Side-chain swaps in a minibinder against an IPT/TIG domain

The surface that the binder comes to cover is a patch of strands and adjoining loops on an IPT/TIG domain-containing protein from an Actinomycetes bacterium. It presents a mixture of aromatic, aliphatic and charged side chains.

Target sequence: MEITATREGYATLALLSPATARIHDNVLEPKVALDREKVRAGAKLTVTGAGLTPGDAYALRLWPDELASAVADEFGEIRVRVAIPAAAELGERRIKLVAPDGTVLTATVEVLPAER

Starting minibinder, 73 residues: SIVFKMLMASMPESVFEGDKKKGKKEFKKRAKAFFKKNAKGKYGKEVKKFAKNMDSKYMDILFDIMWKMNNPQ

Here is the predicted structure of the unmutated complex.
Amino acid sequence: MEITATREGYATLALLSPATARIHDNVLEPKVALDREKVRAGAKLTVTGAGLTPGDAYALRLWPDELASAVADEFGEIRVRVAIPAAAELGERRIKLVAPDGTVLTATVEVLPAER
Amino acid sequence: SIVFKMLMASMPESVFEGDKKKGKKEFKKRAKAFFKKNAKGKYGKEVKKFAKNMDSKYMDILFDIMWKMNNPQ
């Protein structure tokens, strides 16, 4: 059975595969998420992307730095663990996942002072 | 260059989002303050050398580079 689908046919094929729940959730809206709401400068957090274009390379950014680059897997997903730069600006910050076509997905995190 | 990296780090993200014209004005204000402060600091010679090239045209070029980094197309 061929499991190849366009984005428009995504939901139909997802009902026929073991990855149905994951694919079904991701087809509707591209998104980026973080494993925590707050992080200290210099500490790590996990960034997940879903509903992405499989095979595309995404840039993970926190101004003014690029933290990582990752390729979305066959399920349109990315999972990357990154360190917040020790010199990062404190307060409410936006972590951006940037598609090759320039589309930007954003997640908010509060950056706290580095551990003393 | 170390001076360019220091300059980027001195700028909050808000300078490079929203209204581009307003951001450019704020960039130039903050860049002047950066050069004044850091010309007396650890990398003062390098900062002064970098600042010599900071006429209006060069400032516009730098701003556009930083803007594009925050607003990829």

All structures and changes in binding here come from a computational model that assesses predicted interfaces, and none is measured. Each candidate is made from, and compared with, the best design so far, called the reference. Swaps always refer to binder residues. The first reference is the starting design, which has no reliably predicted position on the target.

Candidate 1. The swap p.Asn70Asp, in helix 4, ranks lower than the reference. A neutral amide becomes a negative carboxylate of similar size. Neither design is placed with confidence, so contacts cannot explain the result.

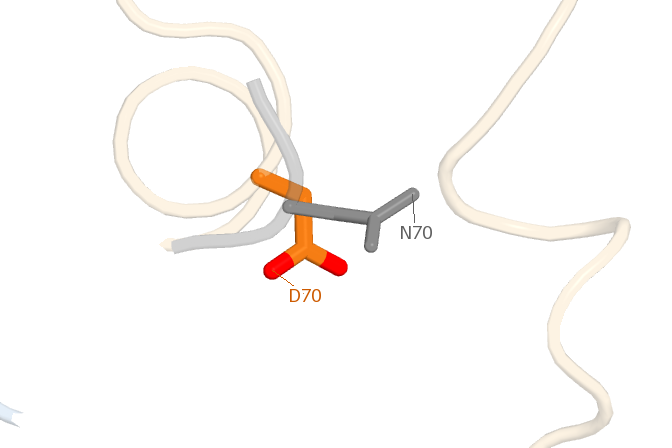
The site of p.Asn70Asp, with the old binder laid onto the new pose, the old side chain gray and the new one orange; target residues, blue in close-ups, are too distant to appear. Throughout, dashed lines are the polar contacts of just the one model drawn; some don't hold up in repeat predictions, and the text doesn't count them.

Candidate 2. For p.Pro72Lys, in the C-terminal loop, the predicted effect is negative. Lysine adds a positive charge and removes proline's restraint on the backbone, but without a dependable pose the cause stays open.

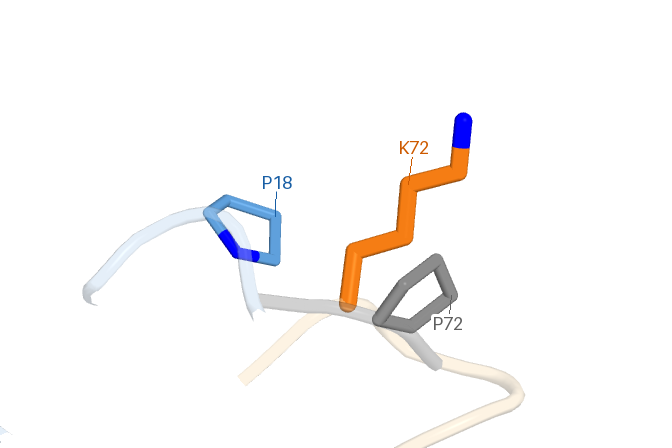
The p.Pro72Lys swap near target Pro18, with the old binder laid onto the new pose.

Candidate 3. Together, p.Pro12Lys and p.Glu13Ile are expected to hurt. The loop after helix 1 loses a rigid residue and an acid, and becomes more positive. Placement remains uncertain, and the swaps' effects cannot be separated here.

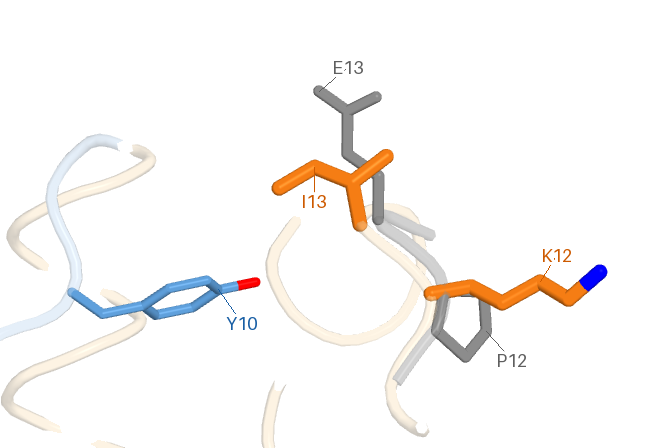
The p.Pro12Lys and p.Glu13Ile swaps near target Tyr10, with the old binder laid onto the new pose.

Candidate 4. On its own, p.Glu13Ile is predicted to weaken binding. Trading this acid for a branched hydrocarbon is therefore unfavorable even with binder Pro12 intact, although there are no trustworthy contacts to show why.

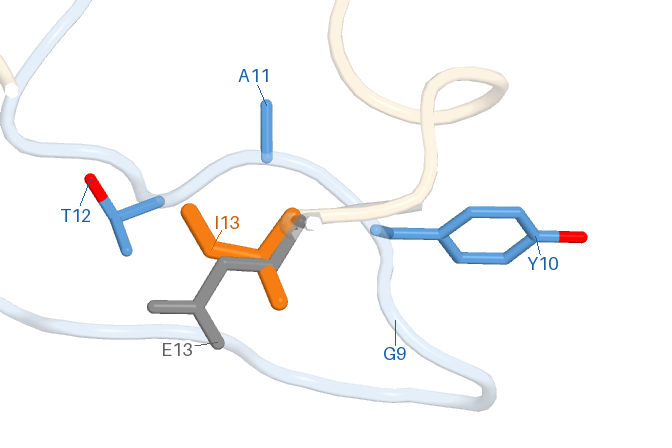
The p.Glu13Ile swap beside target Gly9, Tyr10, Ala11 and Thr12, with the old binder laid onto the new pose.

Candidate 5. With p.Met69Glu, the design ranks lower. A flexible nonpolar side chain in helix 4 becomes charged, and the binder still finds no definite site.

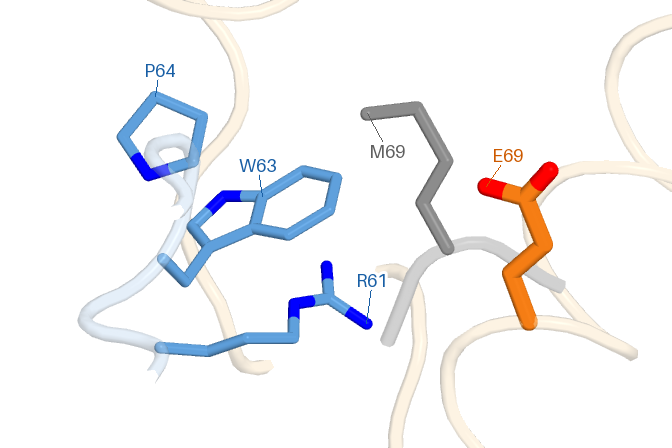
The p.Met69Glu swap with target Arg61, Trp63 and Pro64.

Candidate 6. The pair p.Phe16Asp and p.Met66Phe is predicted to destabilize the complex. A loop aromatic becomes a small acid while helix 4 gains a ring. The pose is too uncertain to blame either, and the starting design remains the reference.

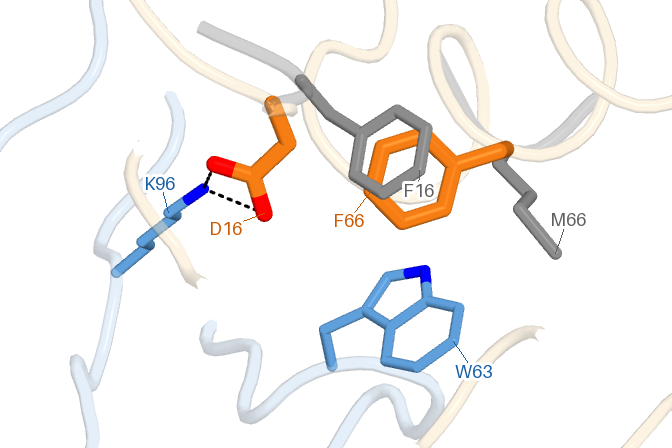
The p.Phe16Asp and p.Met66Phe swaps with target Trp63 and Lys96, the old binder laid onto the new pose.

Candidate 7. The swap p.Phe4Tyr, in helix 1, ranks higher and is carried forward. The binder now has a defined pose, yet its Tyr4 makes no consistent contact with the target. The added hydroxyl may act indirectly, perhaps through the binder's own fold; the contacts do not explain the gain.

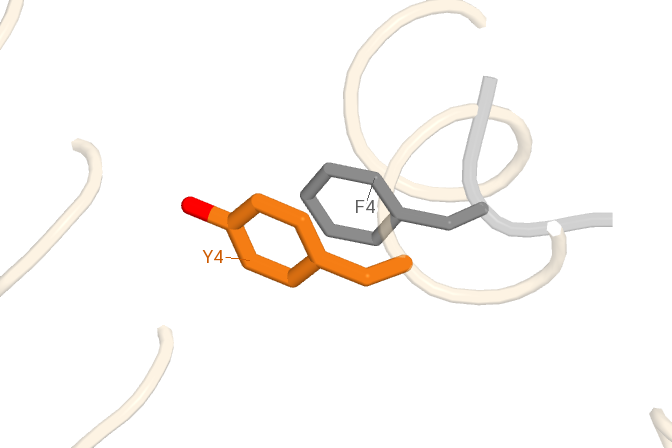
The site of p.Phe4Tyr, with no target residue near enough to draw.

Candidate 8. Combining p.Glu13Ser and p.Met69Lys has a strongly negative predicted effect. In the reference, binder Glu13 rests against target Trp63 and forms salt bridges with target Arg93 and Lys96, while binder Met69 makes a backbone hydrogen bond to target Arg61. The candidate has no reliable pose. Serine cannot supply the salt bridges, and lysine brings positive charge near an arginine, so either swap could contribute.

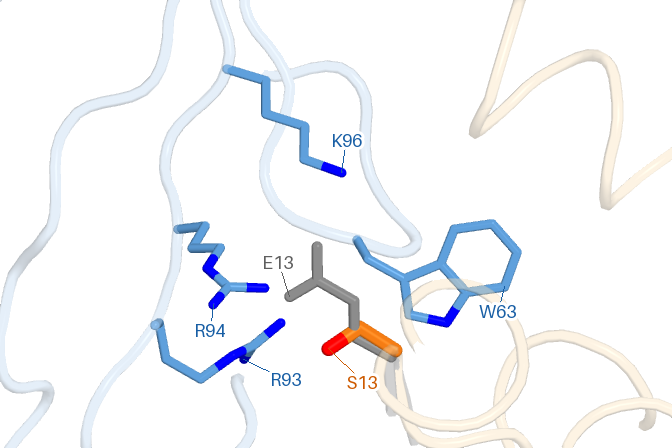
The p.Glu13Ser swap on the reference pose, with target Trp63, Arg93, Arg94 and Lys96.

Candidate 9. With p.Pro72Gln, the design ranks far lower. Binder Pro72 lies against target Val98 and Val104, and with glutamine the placement becomes uncertain. A compact nonpolar ring probably suits these valines and steadies the tail better than a long polar chain, which also fits the earlier lysine result.

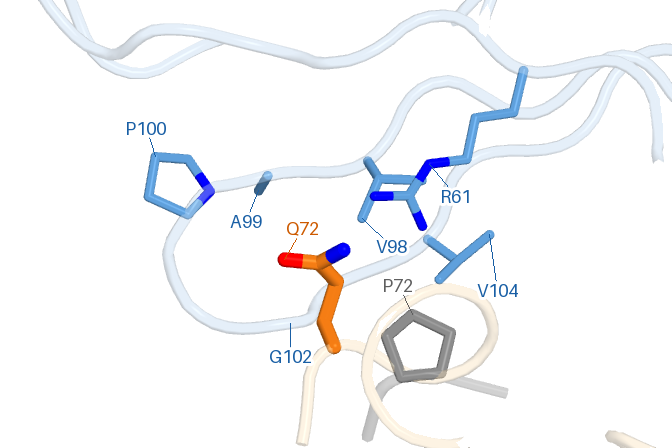
The p.Pro72Gln swap among target residues including Val98, Gly102 and Val104.

Candidate 10. Applied to the Tyr4 reference, p.Asn70Asp is predicted to weaken binding greatly. Binder Asn70 sits against target Trp63 and hydrogen-bonds to target Lys96 through backbone and side chain; the aspartate version has no settled pose. An acid might seem suited to a nearby lysine, but the cost of partly burying a charge beside tryptophan may outweigh that attraction.

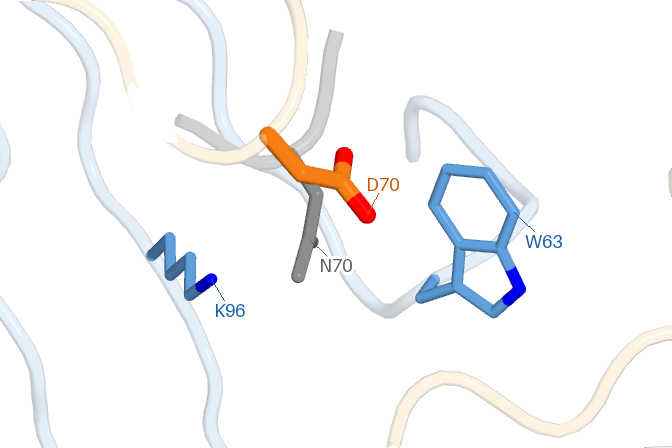
The p.Asn70Asp swap on the reference pose, with target Trp63 and Lys96.

Candidate 11. The predicted effect of p.Met11Gln is about neutral, and the reference keeps methionine. Either residue at this loop position makes a backbone hydrogen bond to target Trp63. The tolerance probably reflects a contact that needs no particular side chain.

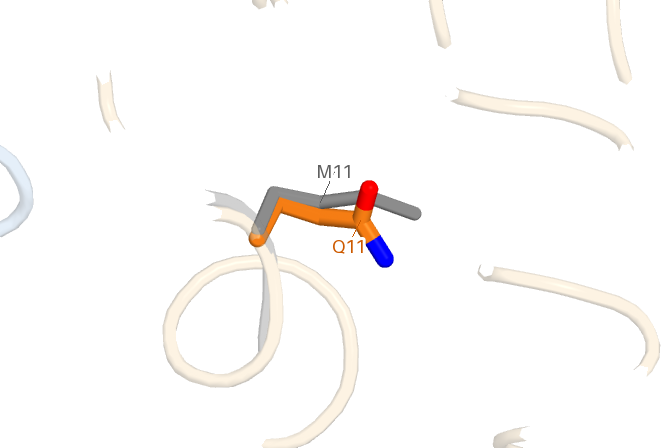
The site of p.Met11Gln, with no target residue close enough to be shown.

Candidate 12. Together, p.Glu13Asn and p.Gln73Glu are expected to hurt considerably. Asparagine lacks the charge that pairs binder Glu13 with target Arg93 and Lys96. Binder Gln73, which lies against target Gly102 and Thr103 and hydrogen-bonds to the threonine, loses its amide donor. The pose is no longer dependable, and either change may be responsible.

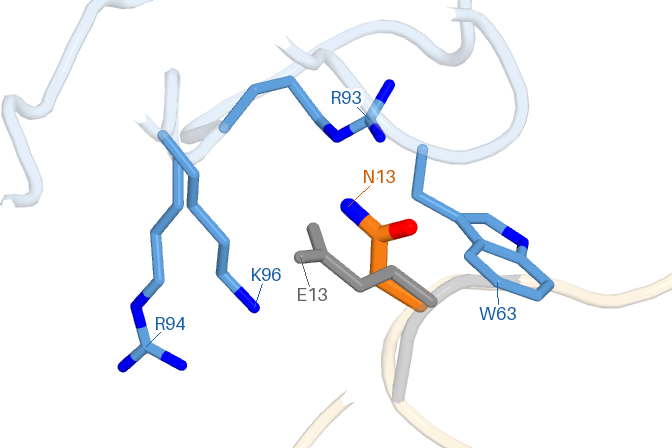
The p.Glu13Asn swap on the reference pose, with target Trp63, Arg93, Arg94 and Lys96.

Candidate 13. The loop swap p.Glu17Gln is predicted to destabilize the complex markedly. Binder Glu17 forms a salt bridge with target Arg94, whereas the glutamine version cannot be placed with confidence. Since glutamine keeps nearly the same shape, the charge is probably what matters.

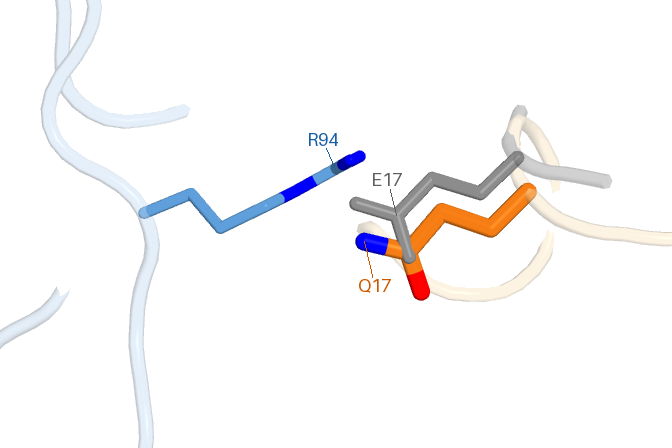
The p.Glu17Gln swap beside target Arg94.

Candidate 14. With p.Phe16Met, the design ranks far higher and becomes the reference. Both side chains lie against target Trp63, and the contact changes appear at binder Glu13. It gains a backbone hydrogen bond to target Glu89, close contact with Arg93 and a hydrogen bond to the backbone of Arg94, while losing its salt bridge with Lys96. Flexible methionine may fit the tryptophan in a way that lets the loop settle closer.

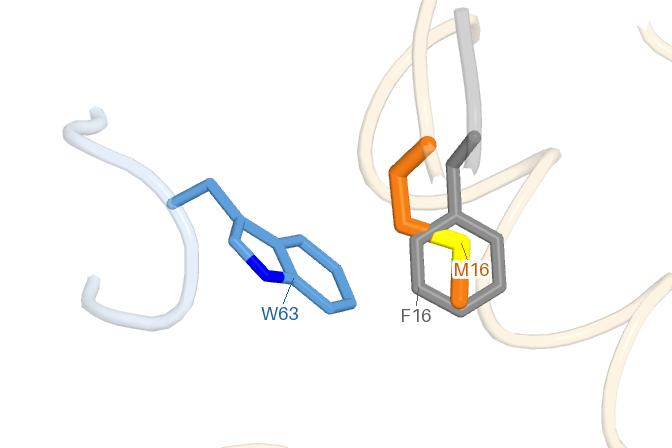
The p.Phe16Met swap beside target Trp63.

Candidate 15. For p.Glu13Tyr, the predicted effect is strongly negative. Binder Glu13 now engages target Trp63, Glu89, Arg93 and Arg94, and tyrosine leaves the binder without a clear placement. Its ring could in principle lie against tryptophan, but it is bulkier and cannot replace the salt bridge with Arg93.

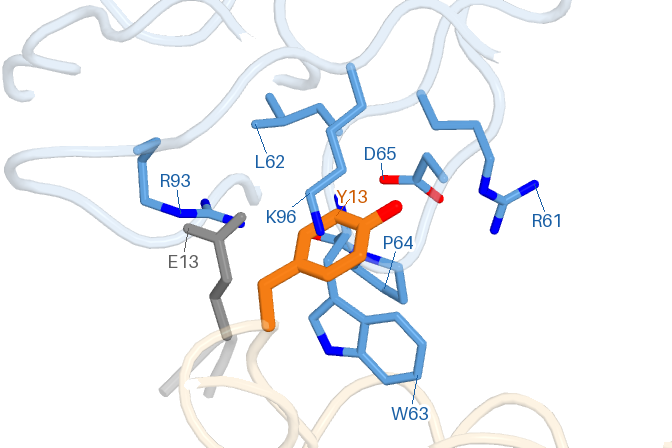
The p.Glu13Tyr swap on the reference pose, with target residues including Trp63, Arg93 and Lys96.

Candidate 16. The swap p.Glu13Lys is predicted to weaken binding sharply. It reverses the charge that pairs with target Arg93, and no reliable pose remains. Repulsion plausibly adds to the loss of the salt bridge and of the acceptor for the target's Arg94 backbone.

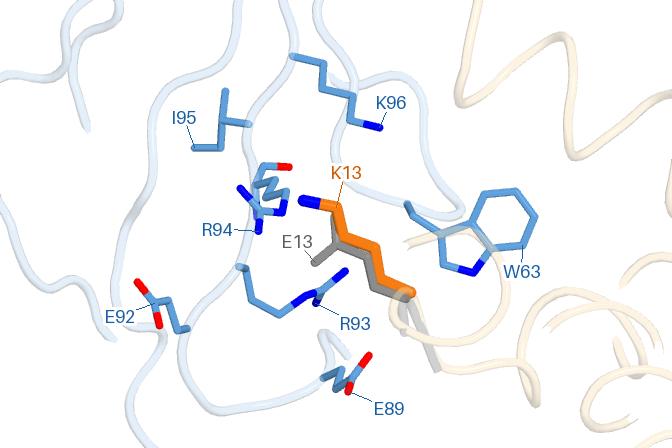
The p.Glu13Lys swap on the reference pose, with target residues including Trp63, Glu89, Arg93 and Arg94.

Candidate 17. The pair p.Ala9Ser and p.Met66Arg ranks far lower. Binder Ala9 only grazes target Pro64, while binder Met66 rests on target Trp63; after the swaps, placement is uncertain. Disturbing the nonpolar contact with tryptophan is a plausible cause, though neither swap is tested alone.

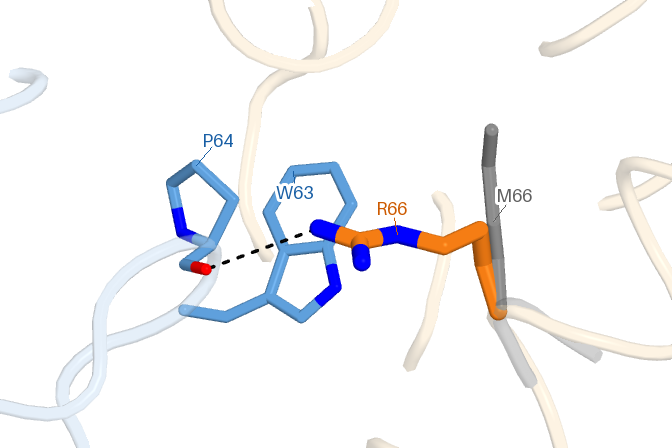
The p.Met66Arg swap with target Trp63 and Pro64.

Candidate 18. Together, p.Ala9Asn and p.Tyr58Met are predicted to strengthen binding greatly, and both are carried forward. Binder Asn9, in helix 1, brushes target Pro64 as lightly as alanine does, and position 58, in helix 4, has no persistent target contact before or after. Elsewhere, binder Glu13 gains a salt bridge with target Arg94. This suggests an indirect adjustment of the binder that cannot be credited to either swap alone.

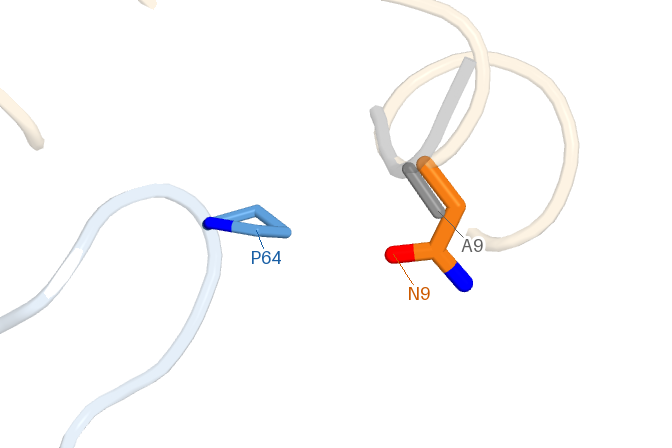
The p.Ala9Asn swap near target Pro64.

Candidate 19. On this new reference, p.Glu13Lys is expected to hurt severely. Binder Glu13 now forms salt bridges with target Arg93 and Arg94, and the lysine version again lacks a dependable pose. The likely reason is a positive side chain facing positive partners.

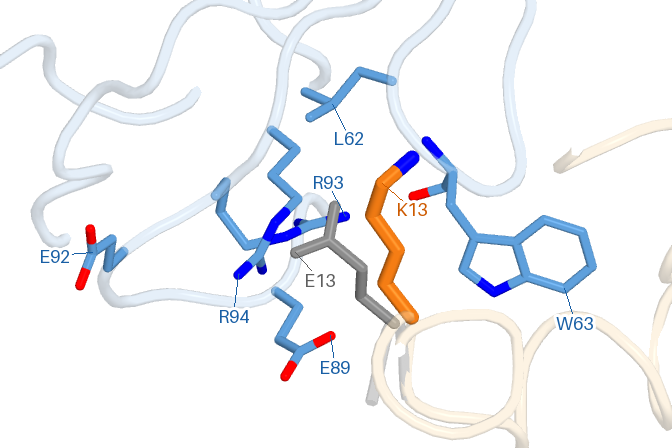
The p.Glu13Lys swap on the reference pose, with target residues including Trp63, Glu92, Arg93 and Arg94.

The best design overall is candidate 18, which carries p.Phe4Tyr, p.Ala9Asn, p.Phe16Met and p.Tyr58Met. It ranks far higher than the start, and its interface is predicted with confidence.

Final sequence: SIVYKMLMNSMPESVMEGDKKKGKKEFKKRAKAFFKKNAKGKYGKEVKKFAKNMDSKMMDILFDIMWKMNNPQ

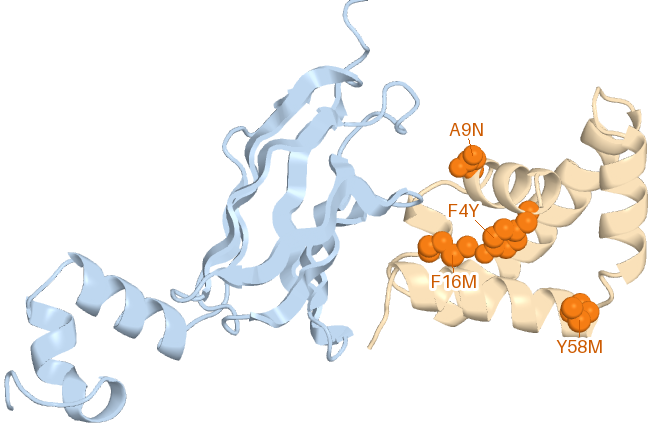
The whole final complex, with the target pale blue, the binder pale orange and side chains that differ from the start as orange spheres.

The predictions favor a binder that surrounds target Trp63 with mostly uncharged side chains and offers acids to the neighboring basic patch. Binder Met8, Met16, Met66 and Asn70 all lie against the tryptophan, with methionine preferred to phenylalanine at 16 and asparagine to aspartate at 70. Glutamate is favored at binder positions 13 and 17: in the final design, Glu13 pairs with target Arg93 and Arg94, and Glu17 with Arg94 and Lys96.

In the binder's tail, Pro72 suits target Val98 and Val104, and Gln73 hydrogen-bonds to target Thr103. Binder positions 11 and 69 contribute backbone hydrogen bonds; glutamine is tolerated at 11, but both candidates with a charge at 69 rank lower. The predictions also favor Tyr4 and the combination of Asn9 and Met58, despite little or no direct contact. They argue against removing or reversing the charge at 13, neutralizing 17, placing an acid at 70, putting a long polar side chain at 72 and, less certainly, adding a positive charge at 66.